Side-chain edits to a nanobody against brain fatty acid-binding protein

This site on brain fatty acid-binding protein mixes greasy side chains with charged groups and exposed backbone. A binder has to cover the hydrophobic patches while leaving the polar groups it buries with something to bond to.

The target sequence was: MVEAFNGPWTLVDSQNLDEYKKAVGIVIKPTIVISQVVINKRNISFKLGKEFDEITPDGRQVKSIVTLEGESLVHVQRWDGKETKIVREIKDGKMINTLTLEGVQAVCTYEKE

The starting nanobody was: QWQLVESGGGLVQAGGSLRLSCTASGFIFSDFSMGWYRQTAGNEREWVALITYDGLPRYADSVKGRFTISRDNAKNTVYLQMNSLKPEDTAVYYCTAASPDEVSALDAYWGQGTPVTVSS

In silico complex, binder last:
Amino acid sequence: MVEAFNGPWTLVDSQNLDEYKKAVGIVIKPTIVISQVVINKRNISFKLGKEFDEITPDGRQVKSIVTLEGESLVHVQRWDGKETKIVREIKDGKMINTLTLEGVQAVCTYEKE
Amino acid sequence: QWQLVESGGGLVQAGGSLRLSCTASGFIFSDFSMGWYRQTAGNEREWVALITYDGLPRYADSVKGRFTISRDNAKNTVYLQMNSLKPEDTAVYYCTAASPDEVSALDAYWGQGTPVTVSS
């Protein structure tokens, strides 16, 4: 149910996020609260299982695939021979976002506003 | 609450020019990367341009040399100057805003879009 991921969401906890960002090459800035994930066909237009080009907020040009595996929304980004996996799941009314790159894993917890 | 408002879309003949604007509120504009995506009928949204918080522009290959992205932090506004327009540029253009700390455009704020039609 992709609509369950519609925001807005507020980050309430994170584990190892700075290490993940460092591994990706993202410049770490003071905390900026972005509390919305919008995944529906009005705002984001992609087909599950079909690769698309994405420019990430940090400026990487990546090839992306989004799939629904059970109730988890799985987003894989590939660039420069690297791959990161972003797994979003809803648990007890919270969104859990698990980010993995080359053995480095971050877990972010969001609550609906 | 955040808001992104696109303007400047319309009908233009091939070879012509348009400038799109997107005015933002509800977040610290100078901390955010701003961008544009577009969607043609029956197709997925595709990336057009991005300008980072510190002003570094990036472009899709299909628009390099014809489109220019810029930002005015004093006006909380990002612009897309579209020159030498072609019928294949016909699309709904969406403004996006995201912290560079986010790893996906799926986590970005998205505008409602402004339609652009390029006639032959």
């Amino acid at each position: 149910m992709v609509e369950a991921f519609n925001g807005p969401w507020t980050l309430v906890d994170s584990q190892n996020l700075d290490e993940y960002k460092k591994a990706v090459g993202i410049v770490i800035k003071p905390t900026i609260v972005i509390s919305q994930v919008v995944i529906n066909k009005r705002n984001i237009s992609f087909k599950l299982g079909k690769e698309f080009d994405e420019i990430t907020p940090d400026g990487r040009q990546v090839k992306s695939i989004v799939t629904l595996e059970g109730e988890s929304l799985v987003h894989v980004q590939r660039w420069d021979g690297k791959e990161t996996k972003i797994v979003r799941e809803i648990k007890d009314g919270k969104m859990i976002n698990t980010l993995t790159l080359e053995g480095v894993q971050a877990v972010c917890t969001y609550e609906k506003e | 609450q955040w808001q992104l408002v696109e303007s400047g879309g319309g009908l233009v003949q091939a070879g012509g020019s348009l400038r799109l604007s997107c005015t933002a509120s509800g977040f610290i504009f100078s901390d955010f990367s701003m961008g544009w995506y577009r969607q043609t009928a029956g197709n997925e949204r595709e990336w057009v341009a991005l300008i980072t918080y510190d002003g570094l522009p990036r472009y899709a290959d299909s628009v390099k040399g014809r489109f220019t992205i810029s930002r005015d932090n004093a006006k909380n506004t990002v612009y897309l100057q579209m020159n030498s327009l072609k019928p294949e540029d016909t699309a709904v253009y969406y403004c996006t805003a995201a912290s560079p700390d986010e790893v996906s455009a799926l986590d970005a704020y998205w505008g409602q879009g402004t339609p652009v039609t390029v006639s032959s």

Numbering runs sequentially along each chain and follows no antibody scheme. All structures were computed, and each effect on binding was a model's judgment of the interface, with nothing measured.

In the starting model, the binder's CDR3 reached among the target's K21, E54, H75, Q77 and R88, while its framework lay against the target's R42 to S45 loop and I55. Each round edited the best design so far, called the reference, and only improvements were carried forward.

Round 1 made Y109P in CDR3, and the predicted grip on the target neither tightened nor loosened. The tyrosine had rested against the target's Q36, whereas proline found no lasting partner. Contacts came and went elsewhere, so either the ring contributed little in this setting or the rearrangement made up for it.

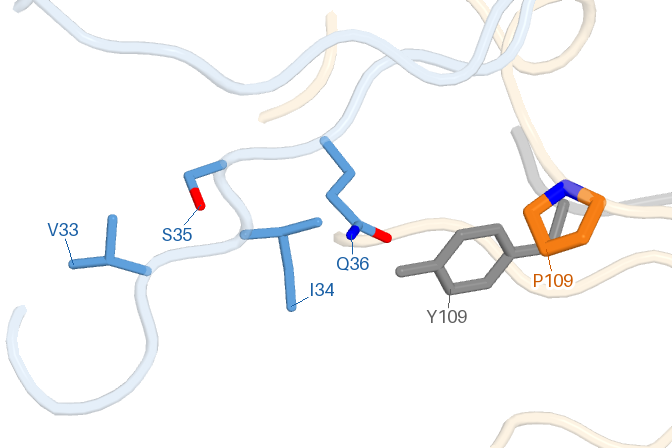
Y109P is shown near the target's V33 to Q36, with the old side chain gray, the new one orange and target residues blue. Throughout, dashed lines are the polar contacts of just the one model drawn; the text follows the consensus of the predictions, so the two can differ.

Round 2 combined P100L and E102S in CDR3, which, from what the model said, likely enhanced binding. Proline had only grazed the target, but leucine packed against the target's K29 and made a backbone hydrogen bond to its K21. Position 102 stayed in marginal contact, and the binder's Y53 gained a hydrogen bond to the backbone of target V27. Releasing the proline's constraint may have let the loop settle, and removing an acid near the target's D58 may have eased repulsion, but neither edit was isolated. Both entered the reference.

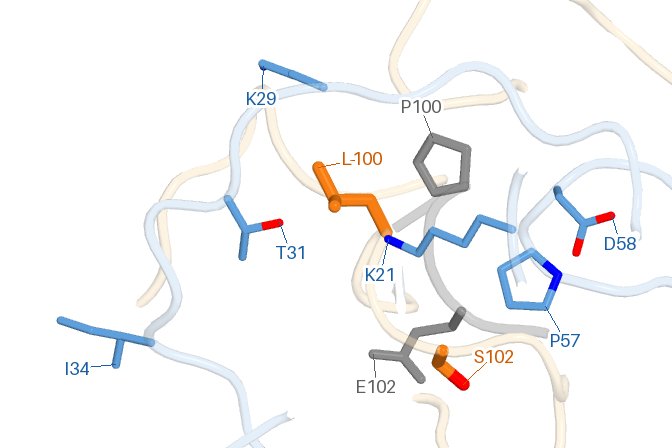
P100L and E102S are shown with the target's K21, K29, P57 and D58.

Round 3 assessed S99P and A105P in CDR3, and the binder was predicted to underperform the reference. Position 99 remained at the edge of contact. A105 had hydrogen-bonded through its backbone to the target's E54, and proline kept the packing but lost that bond. Proline has no amide hydrogen to donate, which offers a plausible cause, though either edit could have strained the loop.

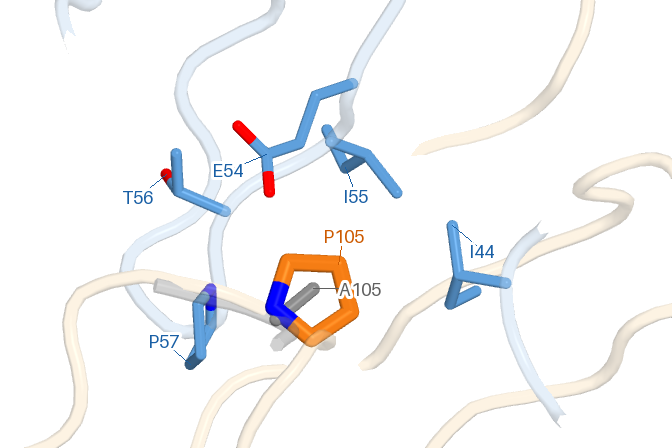
A105P is shown beside the target's I44 and E54 to P57.

Round 4 paired S102D with Y109P, and modelled binding moved sharply downward. In this reference Y109 lay against the target's Q36 and V38 and bonded to the Q36 backbone, all of which proline gave up. Aspartate at 102 made only glancing contact. The contrast with round 1 could mean that the tyrosine now had more to lose, that an acid at 102 was unwelcome, or both.

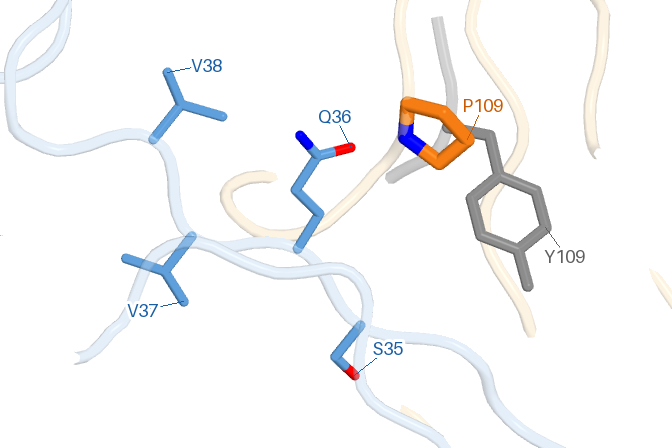
Y109P is shown with the target's S35 to V38.

Once round 5 introduced V103Q and D107W into CDR3, the predicted interaction persisted essentially unaltered. Glutamine kept the backbone bond to the target's Q77, traded packing on its I86 for L99, and hydrogen-bonded to its R60. Tryptophan replaced a salt bridge to the target's R88 with packing against that arginine and the target's I39 and L73. Gains and losses may have cancelled.

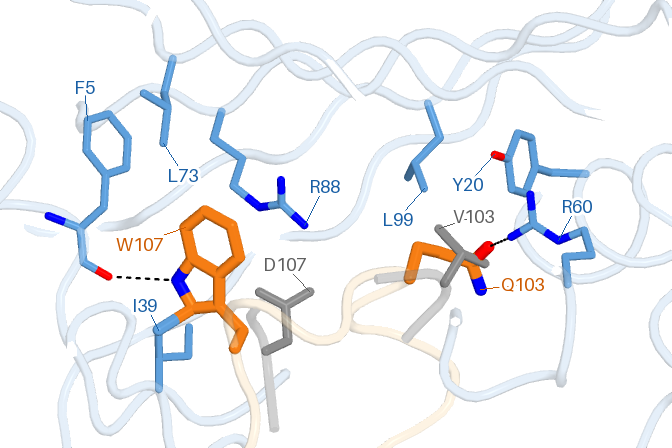
V103Q and D107W are shown among the target's Y20, I39, R60, L73, R88 and L99.

Round 6 made L50Y in CDR2 and D101F in CDR3, and the variant's predicted grip loosened. Tyrosine spread from the target's I55 onto its T56 and P57. Phenylalanine kept contact with the target's L11 and reached its V33, but lost L17 and the salt bridge to K21 on the target's helix. Either the added bulk or the missing charge could have been responsible.

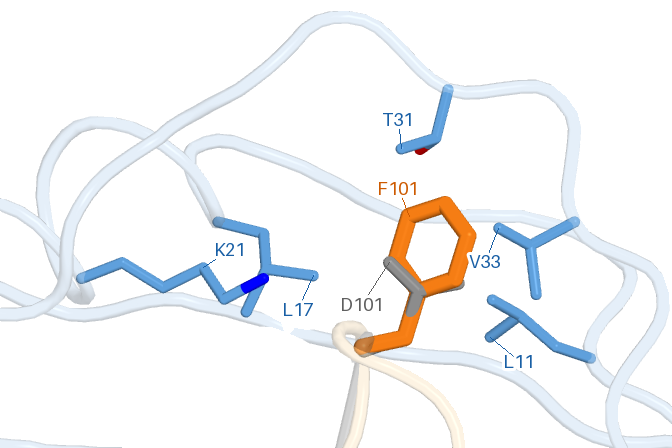
D101F is shown with the target's L11, L17, K21 and V33.

Round 7 brought S104G and Y109S to CDR3, which the model said likely diminished binding. Glycine removed the hydroxyl that had bonded to the target's E54, and serine at 109 held none of the tyrosine's contacts with the target's Q36 and V38. Both edits took interactions away, so the cost could not be assigned to one.

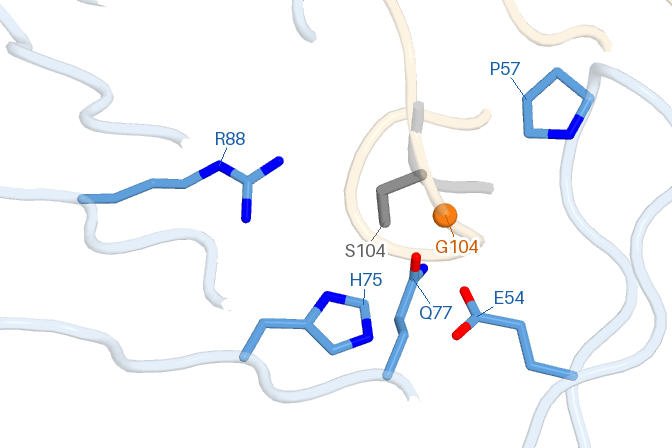
S104G is shown with the target's E54, P57, H75 and Q77.

Round 8 assessed S30Q in CDR1, and the binder was predicted to perform like the reference. A backbone hydrogen bond to the target's K29 faded to a light touch, suggesting that this bond carried little weight.

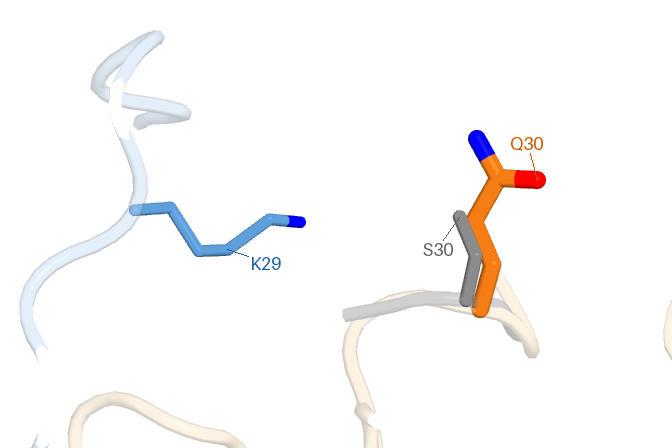
S30Q is shown next to the target's K29.

Round 9 tried S104F, and per the model, binding moved downward. The ring packed against the target's H75, I86 and R88, but the hydrogen bond to its E54 was gone. Together with round 7, this suggested that a small hydroxyl suits the position because it satisfies the nearby carboxylate, which neither glycine nor phenylalanine can do with a side chain.

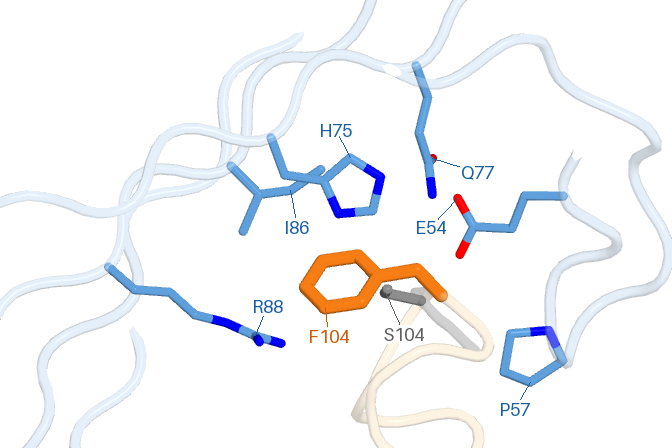
S104F is shown among the target's E54, H75, I86 and R88.

Once round 10 introduced L50Y and A105L, the computed interaction weakened greatly. Locally the interface looked richer: tyrosine bonded to the backbone of the target's T56 and P57, and leucine kept the bond to its E54 while reaching its I55. Elsewhere, the binder's framework residues E44 and R45 lost, respectively, packing on target S45 and a hydrogen bond to target N43. Two larger side chains against the same strand may have shifted how the nanobody sat.

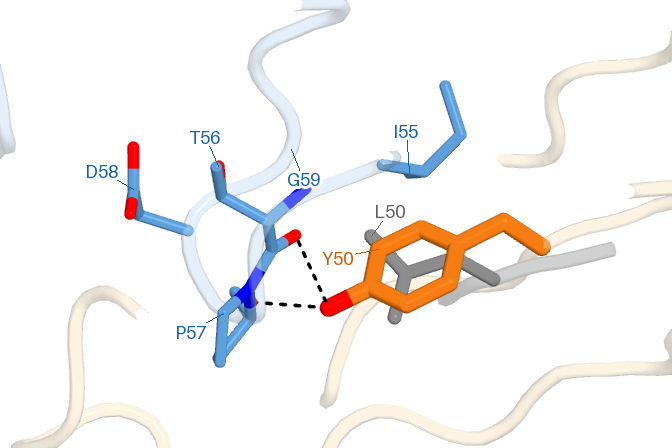
L50Y is shown along the target's I55 to G59.

Round 11 made S102Y, and the modelled grip loosened. Where serine had only brushed the target's P57, tyrosine reached its V37 and Y110, but the binder's Y53 and Y109 lost their hydrogen bonds to target backbone. Fitting the ring in probably disturbed other parts of the interface.

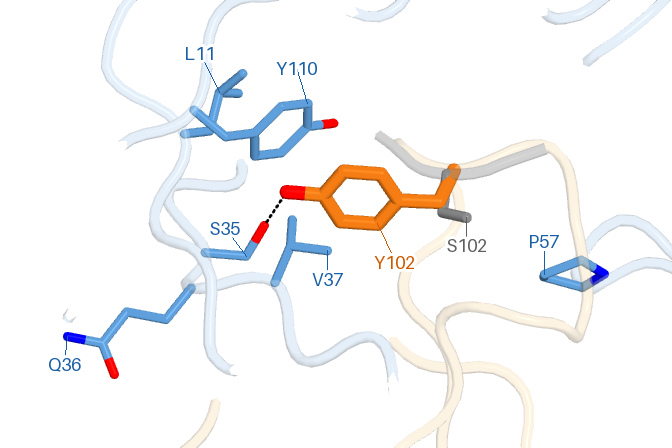
S102Y is shown with the target's V37, P57 and Y110.

Round 12 took L50Y alone, and according to the model it likely diminished binding. Tyrosine kept leucine's contact with the target's I55 and again bonded to the backbone of its T56 and P57. As in both earlier variants carrying this edit, the binder's R45 lost its bond to target N43. The tyrosine was thus unfavorable by itself, perhaps because it was too large for the space.

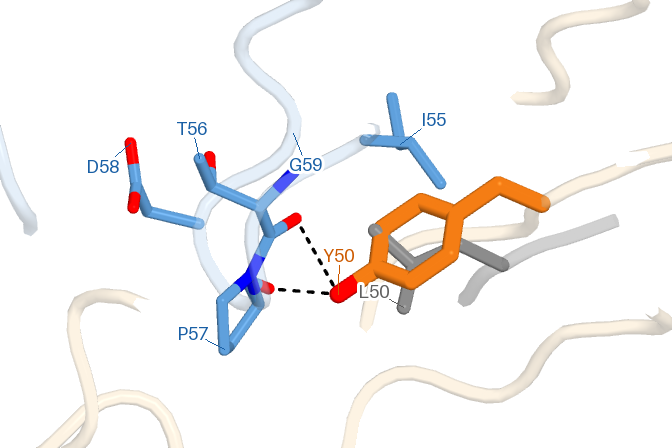
L50Y is shown with the target's I55, T56 and P57.

Round 13 assessed L50F with the CDR3 edit A108S, and the binder was expected to underperform the reference. Phenylalanine covered the target's I55 and P57, while serine at 108, like alanine, hardly engaged the target. The result fitted the idea that an aromatic ring at 50 is too bulky, although A108S may have contributed.

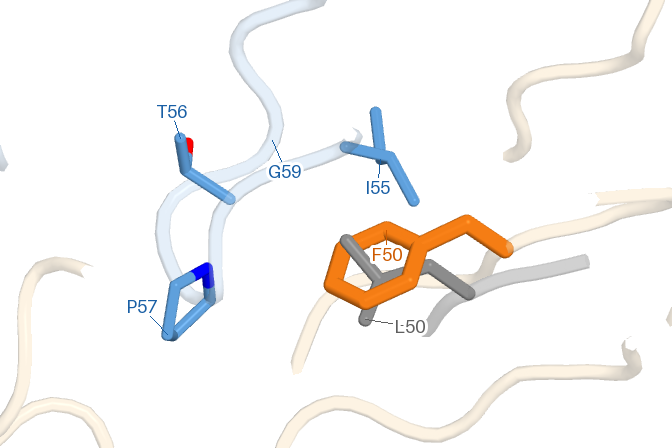
L50F is shown with the target's I55, T56, P57 and G59.

Round 14 tried I28W in CDR1, and predicted binding moved neither up nor down. Isoleucine had made no stable contact, and tryptophan reached the target's V33. That extra packing, probably at the rim, seemed to add little.

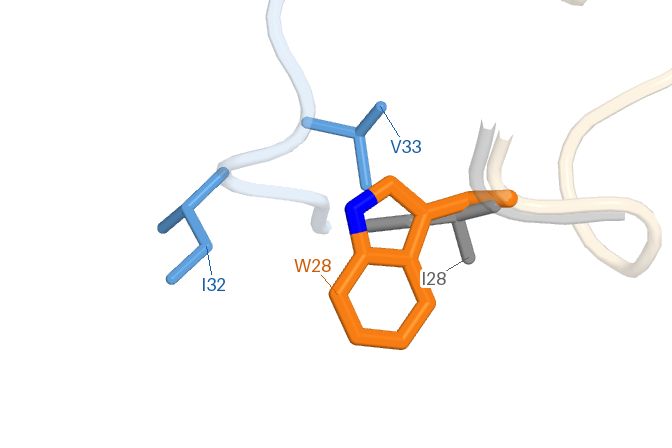
I28W is shown near the target's I32 and V33.

Once round 15 introduced P57I into the binder's CDR2, the predicted interaction strengthened. Neither proline nor isoleucine held a contact with the target, so direct interactions did not explain the gain. Nearby, the binder's T52 and D54 came to rest on the target's D58 and V27, respectively, which suggested that CDR2 had settled into a better fit. P57I joined P100L and E102S in the reference.

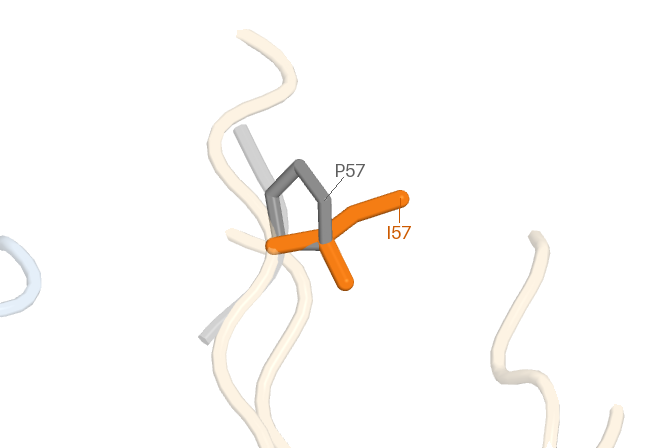
The binder's P57I edit is shown with no target residue close enough to draw.

Round 16 made Y109F, and the predicted grip was about as tight as before. The ring stayed on the target's Q36 and also met its V38, so the hydroxyl appeared dispensable here.

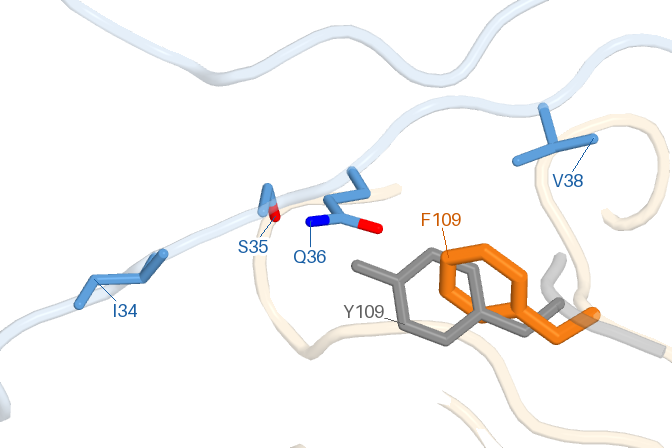
Y109F is shown with the target's I34, S35, Q36 and V38.

Round 17 put D31Y into CDR1, which the model said likely had no effect on binding. A salt bridge to the target's K29 gave way to a hydrogen bond and packing with its T31, while contact with its V33 remained. It looked like an even exchange.

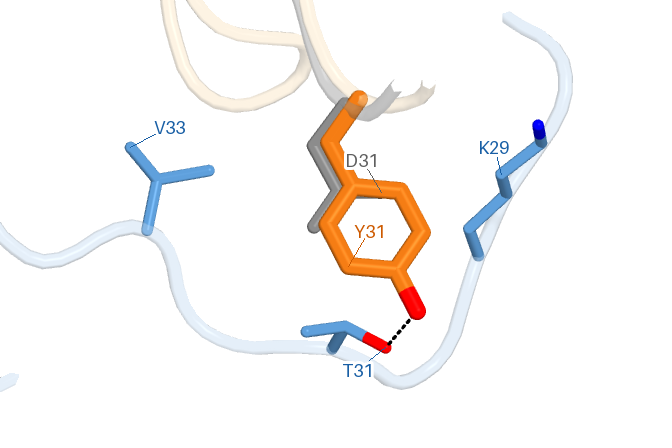
D31Y is shown with the target's K29, T31 and V33.

Round 18 assessed Y53M in CDR2 with D101E in CDR3, and the binder fell short of the reference in the prediction. Methionine lost the bond to the backbone of target V27 and most of the contact with target K29. In this reference D101 touched the target's L11 and bonded to its S35; the longer glutamate instead met the target's V37 and formed a salt bridge with its K21. That ion pair apparently did not repay the combined losses.

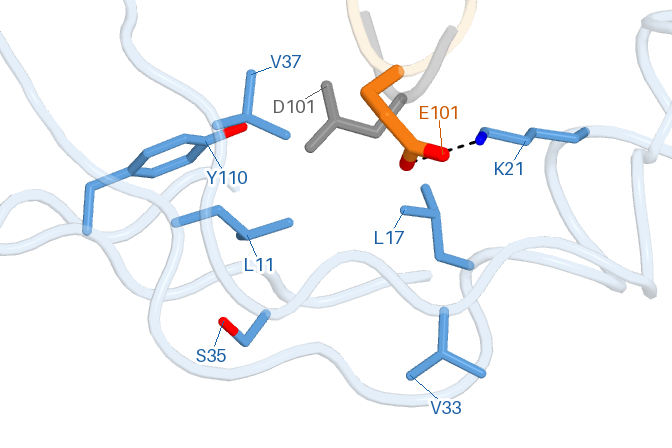
D101E is shown with the target's L11, K21, S35 and V37.

Round 19 tried A108G, and computed binding moved downward. Alanine had only skimmed the target's V38. Glycine gained a backbone bond to the target's N43, but the binder's R45 lost its own bond to that residue, and the binder's W2 and S30 also lost contacts. The methyl group may have mattered mainly by holding CDR3 in shape.

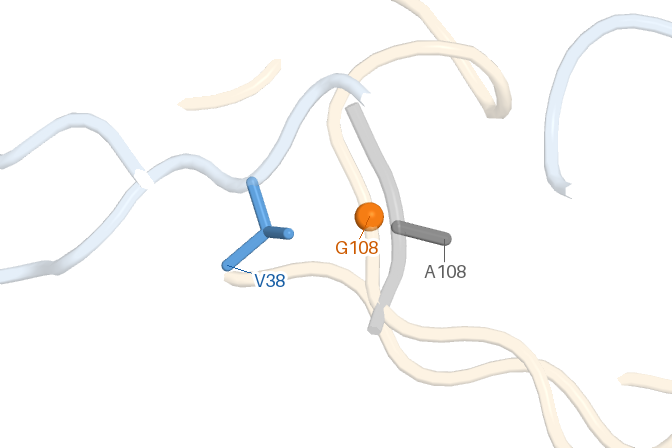
A108G is shown beside the target's V38.

The best design overall carried P57I, P100L and E102S. Its predicted binding ranked far above that of the start, with moderate confidence in the modelled interface.

Its sequence was: QWQLVESGGGLVQAGGSLRLSCTASGFIFSDFSMGWYRQTAGNEREWVALITYDGLIRYADSVKGRFTISRDNAKNTVYLQMNSLKPEDTAVYYCTAASLDSVSALDAYWGQGTPVTVSS

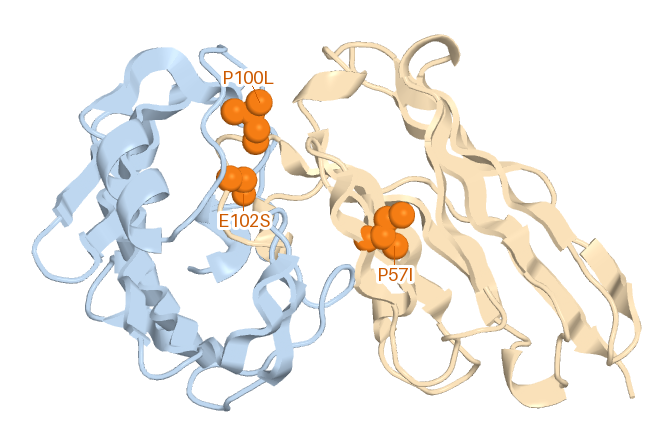
The whole complex is shown with the target pale blue, the binder pale orange and the side chains changed by P57I, P100L and E102S as orange spheres.

The predictions favored an interface centered on CDR3. There the binder's S104 hydroxyl and A105 backbone bonded to the target's E54, its V103 backbone bonded to the target's R60 and Q77, and its hydrophobic L106 lay against the target's I44, F46 and H75. Around that core they favored leucine at binder position 50 on target I55, and kept Y53 against target V27 and K29, aspartate at 101, and framework R45 on target N43. They preferred isoleucine to proline at binder position 57, and leucine at 100 together with a small, neutral serine at 102. Either tyrosine or phenylalanine served at 109, and positions 28, 30 and 31 tolerated the edits tried.

They disfavored aromatic rings at binder positions 50, 102 and 104, glycine at 108, and the proline pair at 99 and 105. Larger side chains often added local contacts while predicted binding fell, so the better-ranked designs were those that fitted the available space and kept the polar partners of the target's E54 in place.